# Redesigning a nanobody against a Peribacillus NERD domain-containing protein

Target, the NERD domain-containing protein from Peribacillus: MKWGSSTLREKSFVDQSFFLDERLRFFLQRFPDTFLVLYKPIFLLKNAPVEVDVILLTPVDAWCITFLEAEEDSAFIGSSDRFWVRRHHKYPDKKVLNPLLAVNRMGNIVSQLFELYEVNLPIKKVVLSRNGYVDYPETPYDIDILDKRTYPEWFERMRTISSPLKAQQLKGAQALLEYCQTTSSIRPEWDTDNNQAEGKGHAAP

Starting nanobody, numbered sequentially rather than by an antibody scheme: QVQLVESGGALVQPGGSLRLSCAASGFTFGFYILRWYRQAPGKEREWVAGMSFGGTSTSYEDSVKGRFTISRDDARNTVYLQMNSLKPEDTAVYYCNVAAPKDYWGQGTQVTVSS

Predicted starting complex, target first:
């Protein structure tokens, strides 16, 4: 998705950031091969594009993951407010949008598509800060807030899920991809004729 | 009820050393960001040194790198600034800052570097 927007031929000044998308490589290299990853998917719901961070489909559940990352060792002061404060021992404070808003929106999209396609996978929500800290004493009931101190244990639990690909997992992936903008397969009649879309008015591989 | 009290400021000759202390009461440092600032007469307060949440990283303003060291003693609930090779331009009131979730400031301690 983000990778599809880069031009590899030209080696632009952002070319190194394309090869250095460490977040994408983390998901591709570190989780079991039976996990399916939607990285920065763009959903076309009612023709209003919505980009979310990561959806990770395991054989047993679906994980909606929103990143909260800034300079190394940033501290995020969490609350129910619309904005959180990022503090740092060197850099000035800045406001960041409350990541609970984004992860809840992503969870609602996944839930609606799973209901529509009768997918029976539990949905989990995570705010993930791999290189910083989150100070939020009133932990939300239905959201895991993981930071530099706690995400390694969560990651090891994820890696211990040992199962072949499951039918519900594949059904979940198909349900999500039905509404994603980027497809791996482009056919001329789909590319040139949007008004013939019986379910093809949205990207479907 | 939270209080920060700096001490250790003094008059010292160029090339000398001082150790500033900042004792905290009313909370435990733990997972707070620790910083030192200074303010010279007629100037705005400037950042000097910082220690990250959890104490894993330190950073320094360029003019003090290699001369100043921030440290902490959690058992005494105190942060320190060791200042070596002092110069006249280091003359300022030095302030301790503890950040997260709010900013707390000490009263300041005067450092004067003069022959």
């Amino acid at each position: 998705m983000k990778w599809g927007s880069s031009t590899l031929r030209e080696k632009s000044f952002v070319d190194q950031s394309f090869f250095l998308d460490e977040r994408l490589r983390f998901f591709l290299q570190r989780f079991p091969d039976t996990f399916l990853v939607l990285y920065k998917p763009i959903f076309l719901l009612k023709n209003a594009p919505v980009e979310v961070d990561v959806i990770l489909l395991t054989p047993v559940d679906a994980w909606c993951i929103t990143f909260l990352e800034a300079e190394e060792d940033s501290a995020f002061i969490g609350s129910s407010d619309r904005f959180w404060v990022r503090r740092h021992h060197k850099y000035p404070d800045k406001k960041v949008l409350n990541p609970l808003l984004a992860v809840n929106r992503m969870g609602n999209i996944v839930s609606q598509l799973f209901e529509l396609y009768e997918v029976n996978l539990p949905i989990k929500k995570v705010v993930l800060s791999r290189n910083g800290y989150v100070d939020y004493p009133e932990t939300p009931y239905d959201i895991d807030i993981l930071d530099k101190r706690t995400y390694p244990e969560w990651f090891e639990r994820m890696r211990t899920i040992s199962s072949p690909l499951k039918a519900q997992q594949l059904k979940g992936a198909q349900a999500l991809l039905e509404y994603c903008q980027t497809t791996s397969s482009i056919r001329p009649e789909w590319d040139t004729d949007n008004n013939q879309a019986e379910g093809k008015g949205h990207a479907a591989p | 009820q939270v209080q920060l009290v700096e001490s250790g400021g003094a008059l010292v000759q160029p090339g000398g050393s001082l150790r500033l202390s900042c004792a905290a009461s009313g909370f435990t440092f733990g997972f707070y960001i620790l910083r030192w600032y200074r303010q010279a007469p007629g100037k705005e307060r400037e950042w000097v040194a910082g220690m990250s949440f959890g104490g894993t990283s330190t950073s320094y303003e360029d003019s003090v790198k290699g001369r100043f060291t921030i440290s902490r003693d959690d058992a005494r609930n105190t942060v320190y600034l060791q200042m070596n090779s002092l110069k006249p331009e280091d003359t300022a009131v030095y302030y301790c800052n503890v950040a997260a979730p709010k900013d707390y400031w000490g009263q300041g301690t005067q450092v004067t570097v003069s022959s």

Every structure and effect on binding described here is predicted by computation, not measured.

## Round 1: leucine in place of Gly50, arginine in place of Ser57

Benchmarked against the starting nanobody, this variant ranks far lower for predicted binding, with no reliable pose. In CDR2, Gly50 grazes target His89 and Ser57 hydrogen-bonds to target Asp73. Either larger side chain could crowd the interface, but the pair cannot tell us which.

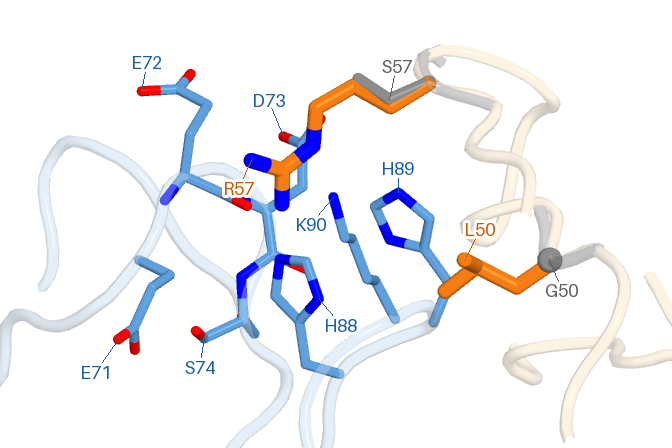
Leu50 and Arg57 laid onto the parent's pose near target Asp73 and His89, with old side chains gray, new ones orange and target residues blue. Throughout, dashed lines are the polar contacts of just the one model drawn; the text follows the consensus of the predictions, so the two can differ.

## Round 2: phenylalanine in place of Ile33, proline in place of Ala100

Versus the parent sequence, this is predicted to be a much weaker binder, and it finds no convincing placement. Ile33 in CDR1 rests against target Arg87, His88 and His89, while Ala100 in CDR3 skims target Ile77 and Arg87. The ring may be too bulky, or proline may constrain the loop.

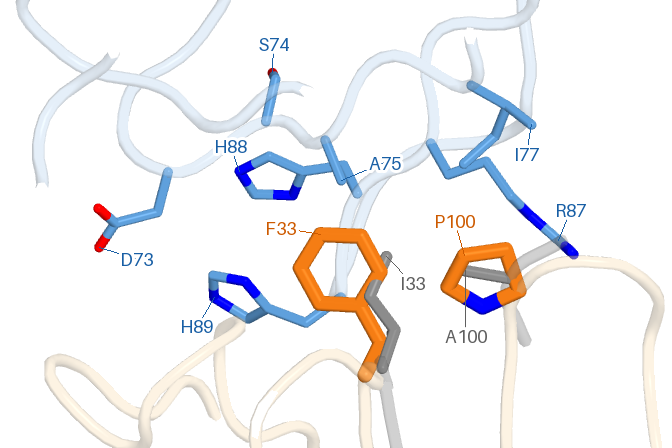
Phe33 and Pro100 with target Ile77, Arg87, His88 and His89.

## Round 3: aspartate in place of Ser57

Predicted affinity drops with Asp57. The serine's hydrogen bond to target Asp73 gives way to two neighbouring carboxylates. Their repulsion probably outweighs the aspartate's packing against target His89.

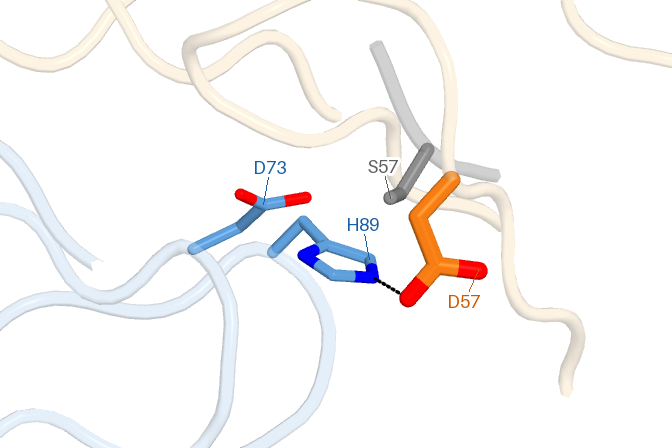
Asp57 with target Asp73 and His89.

## Round 4: glutamine in place of Ser57, threonine in place of Pro101

With the parent sequence as the baseline, these substitutions lower predicted affinity. Gln57 touches target Asp73 without hydrogen-bonding to it. In CDR3, Thr101 keeps the backbone hydrogen bond to target Arg87 but loses proline's packing on target Ile77. Either loss could matter, and new contacts elsewhere, including binder Phe31 against target Asp135, apparently do not compensate.

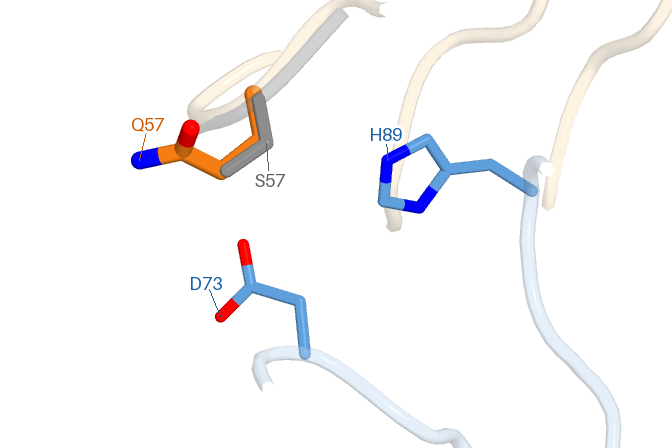
Gln57 with target Asp73 and His89.

## Round 5: proline in place of Phe53

For the Pro53 variant, we'd expect stronger binding than the parent's, and it becomes the parent sequence. Phe53 in CDR2 lies against target Ala75 and Tyr133, whereas proline retains only Tyr133. The contacts don't explain the gain, though a smaller residue may let the loop settle better.

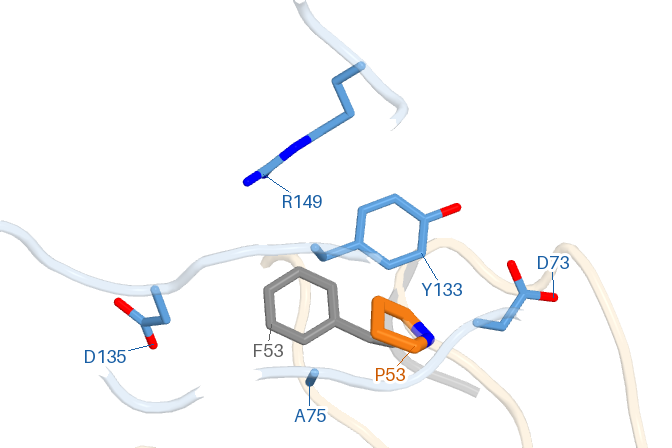
Pro53 with target Ala75 and Tyr133.

## Round 6: leucine in place of Pro53, glycine in place of Ala100

Benchmarked against the parent sequence, this variant ranks higher for predicted binding, and both substitutions are carried forward. Leu53 preserves the packing on target Tyr133, and Gly100 keeps the backbone hydrogen bond that Ala100 now makes to target Arg87. Binder Arg35 also gains contact with target His89. Leucine may suit the aromatic ring, or glycine may relax CDR3, but neither can be credited separately.

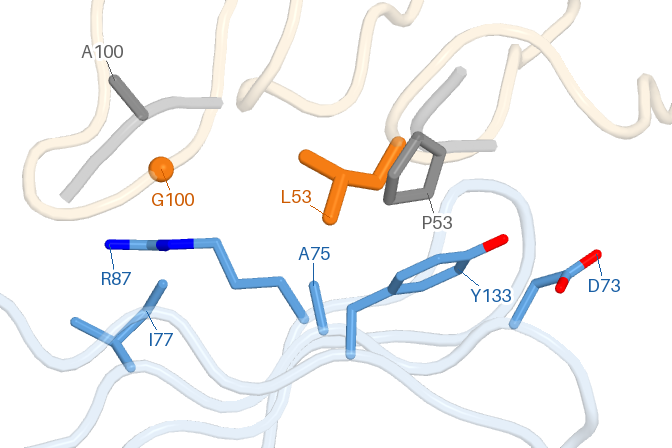
Leu53 and Gly100 with target Arg87 and Tyr133.

## Round 7: threonine in place of Arg35, leucine in place of Gly50

Versus the parent sequence, this is probably a far weaker binder, as the prediction yields no dependable pose. Although close to the positive target Arg87, binder Arg35 in CDR1 forms a salt bridge with target Asp93, hydrogen-bonds to the His88 backbone and leans on His89. Threonine lacks that reach and charge, while Leu50 may again crowd target His89.

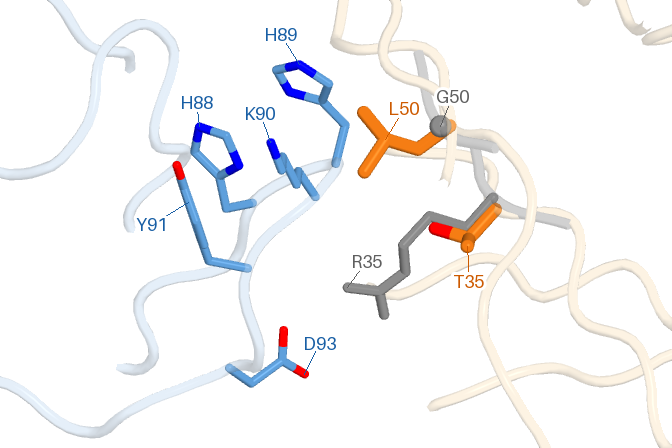
Thr35 and Leu50 laid onto the parent's pose near target His88, His89 and Asp93.

## Round 8: alanine in place of Gly50

Predicted affinity falls sharply with Ala50, and the complex no longer has a trustworthy pose. A single added methyl group is enough. I infer that there is no room beside target His89, or that the binder's backbone needs glycine here. Either would also fit both Leu50 variants.

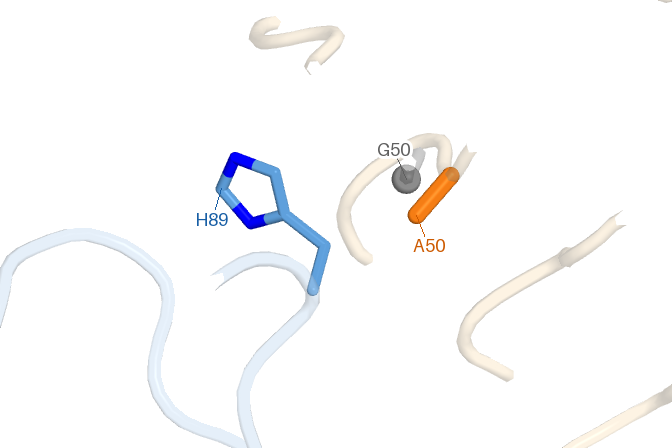
Ala50 with target His89.

## Round 9: glutamate in place of Arg35, phenylalanine in place of Leu53

With the parent sequence as the baseline, this pair greatly lowers predicted affinity and leaves the pose uncertain. Glu35 would put a negative charge where arginine pairs with target Asp93. Phenylalanine at 53 sits against target Tyr133 in the starting design, so the charge reversal is the likelier cause, though it is not tested alone.

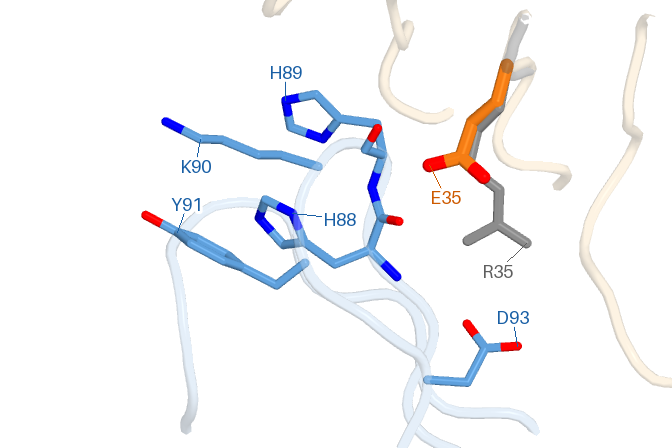
Glu35 laid onto the parent's pose near target His88, His89 and Asp93.

## Round 10: glutamate in place of Ser52, glutamate in place of Lys102

For this variant, we'd expect binding roughly on par with the parent sequence, which stays in place. Ser52 in CDR2 nestles against target Asp73 and His89. Glu52 keeps the His89 contact but brings like charge near Asp73, and binder Ser57 loses its hydrogen bond there. In CDR3, residue 102 only brushes target Arg87, before and after.

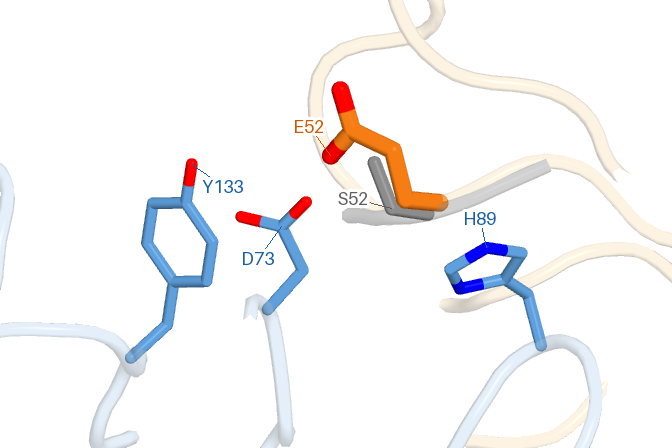
Glu52 with target Asp73, His89 and Tyr133.

## Round 11: glutamate in place of Ser52

Benchmarked against the parent sequence, Glu52 alone ranks far lower for predicted binding. Like serine, it touches target Asp73 and His89, but binder Ser57 again loses its hydrogen bond, and framework Trp47 stops packing on His89. This suggests Glu102 offsets the damage in the previous round, perhaps through attraction to target Arg87, although its slight contact hardly explains that.

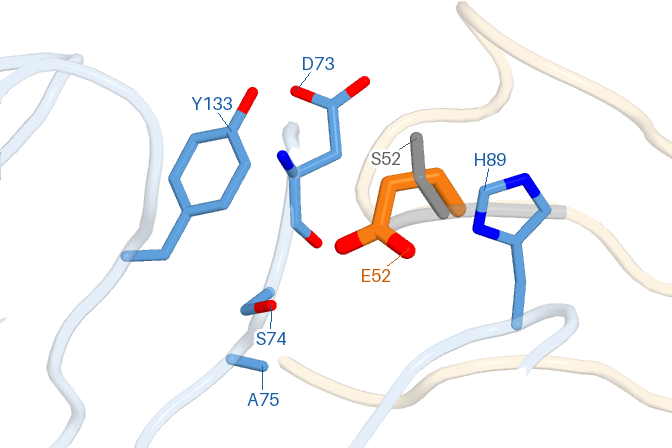
Glu52 with target Asp73, Ser74 and His89.

## Round 12: tyrosine in place of Phe31, arginine in place of Gly100

Versus the parent sequence, this variant is predicted to bind far more weakly. Tyr31 in CDR1 meets target Arg149, as phenylalanine does. Arg100 gains a salt bridge to target Asp135 but approaches the positive Arg149, and the backbone hydrogen bond to target Arg87 shifts to binder Pro101. Binder Arg35 and Trp47 lose packing on target His89, as does binder Ala99 on Arg87. The new bridge and added CDR2 hydrogen bonds to target Asp73 seemingly cannot repay this disturbance.

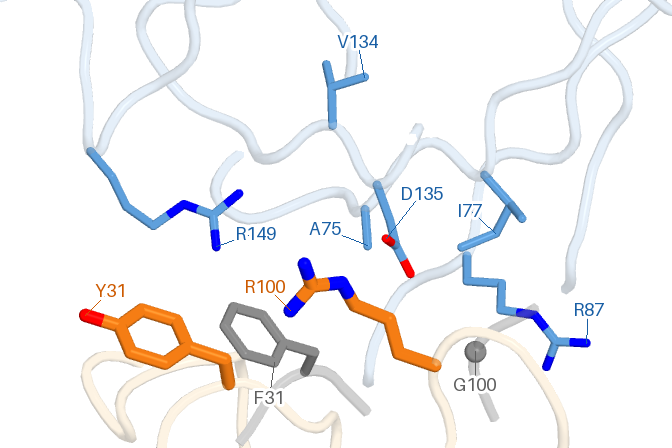
Tyr31 and Arg100 with target Arg87, Asp135 and Arg149.

## Round 13: tyrosine in place of Arg35, leucine in place of Ser52

Predicted affinity is severely compromised, and no credible pose emerges. Tyrosine cannot reproduce arginine's salt bridge to target Asp93, and leucine puts hydrophobic bulk where serine meets target Asp73 and His89. Either could be responsible.

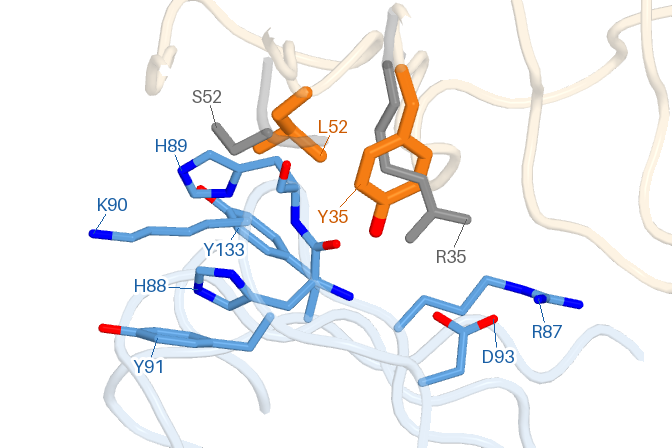
Tyr35 and Leu52 laid onto the parent's pose near target His88, His89 and Asp93.

## Round 14: arginine in place of Gly30, asparagine in place of Ser52

With the parent sequence as the baseline, these substitutions reduce predicted affinity. Position 30 in CDR1 makes no consistent target contact as either residue. Asn52 retains serine's contacts with target Asp73 and His89 and even adds a hydrogen bond to Asp73, so the contacts leave the decline unexplained.

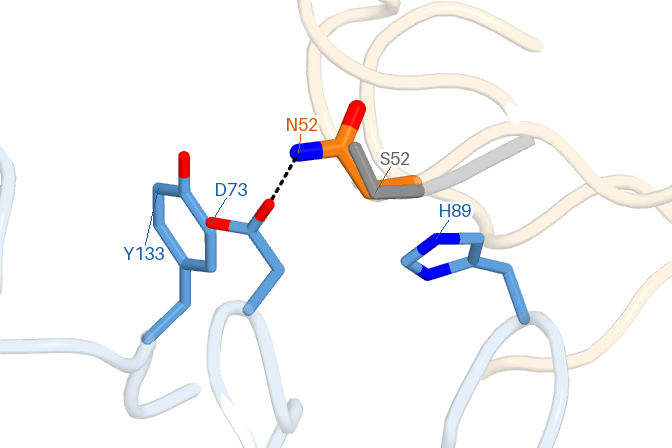
Asn52 with target Asp73, His89 and Tyr133.

## Round 15: isoleucine in place of Leu53, leucine in place of Ala99

Here we'd expect weaker binding than the parent's. Ile53 keeps target Tyr133 and adds Ala75, while Leu99 in CDR3 lies against target Arg87, as alanine does. However, binder Arg35 loses its salt bridge to target Asp93, and binder Trp47 its packing on target His89. Those indirect losses plausibly outweigh the gains, which include a hydrogen bond from binder Thr56 to target Asp73.

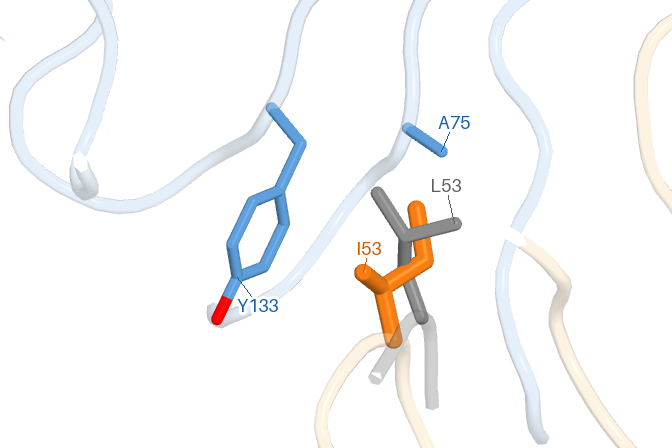
Ile53 with target Ala75 and Tyr133.

## Round 16: glutamate in place of Gly54, threonine in place of Ser57

Benchmarked against the parent sequence, this variant ranks higher for predicted binding, and both substitutions are kept. Thr57 preserves the hydrogen bond to target Asp73 and adds packing against target His89. In CDR2, Gly54 has no lasting contact, whereas Glu54 just reaches target Tyr133 and Arg149. Threonine's methyl group or glutamate's attraction to Arg149 could each contribute.

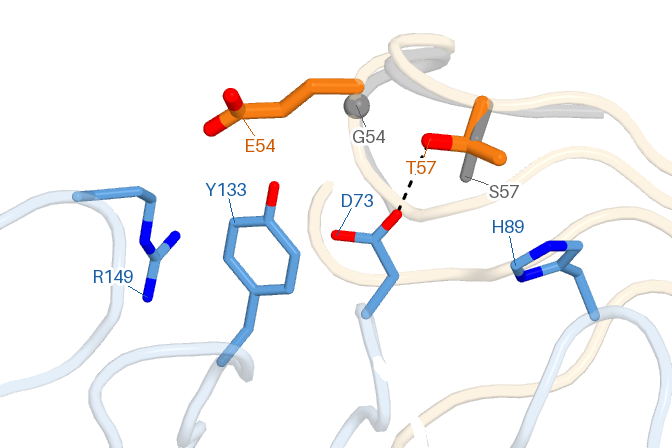
Glu54 and Thr57 with target Asp73, His89, Tyr133 and Arg149.

## What this target wants from a binder

The best design carries Leu53, Glu54, Thr57 and Gly100. It has a confidently modelled interface and is predicted to bind far better than the start.

Final sequence: QVQLVESGGALVQPGGSLRLSCAASGFTFGFYILRWYRQAPGKEREWVAGMSLEGTTTSYEDSVKGRFTISRDDARNTVYLQMNSLKPEDTAVYYCNVAGPKDYWGQGTQVTVSS

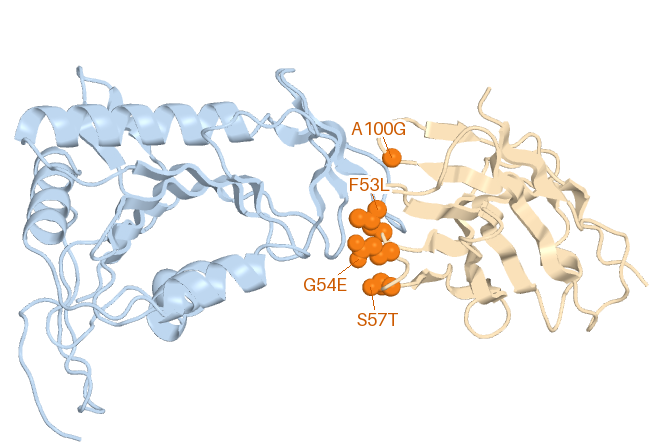
The final complex, with target pale blue, binder pale orange and side chains that differ from the start as orange spheres.

The predictions favor a close fit around target residues 87 to 93. Binder Arg35 supplies a long, positive side chain for target Asp93 and the His88 backbone. Binder Trp47 and Ser59 hydrogen-bond to target His89 and pack against Lys90, while binder Ile33, Ala99 and the Gly100 backbone hold target Arg87.

Beside target Asp73, they favor small hydroxyl residues: serine at 52 and serine or threonine at 57. Nonpolar side chains complete the interface, with binder Leu53 on target Tyr133, Pro101 on target Ile77, and Phe31 spanning target Ala75, Ile77 and residues 133 to 135.

They argue against any side chain at binder position 50 and against acidic residues facing target Asp73. Replacing Arg35 or enlarging residue 100 also looks risky, though both are seen only in paired substitutions. An extra hydrogen bond or salt bridge does not by itself improve predicted binding, especially when contacts around target His89 are lost.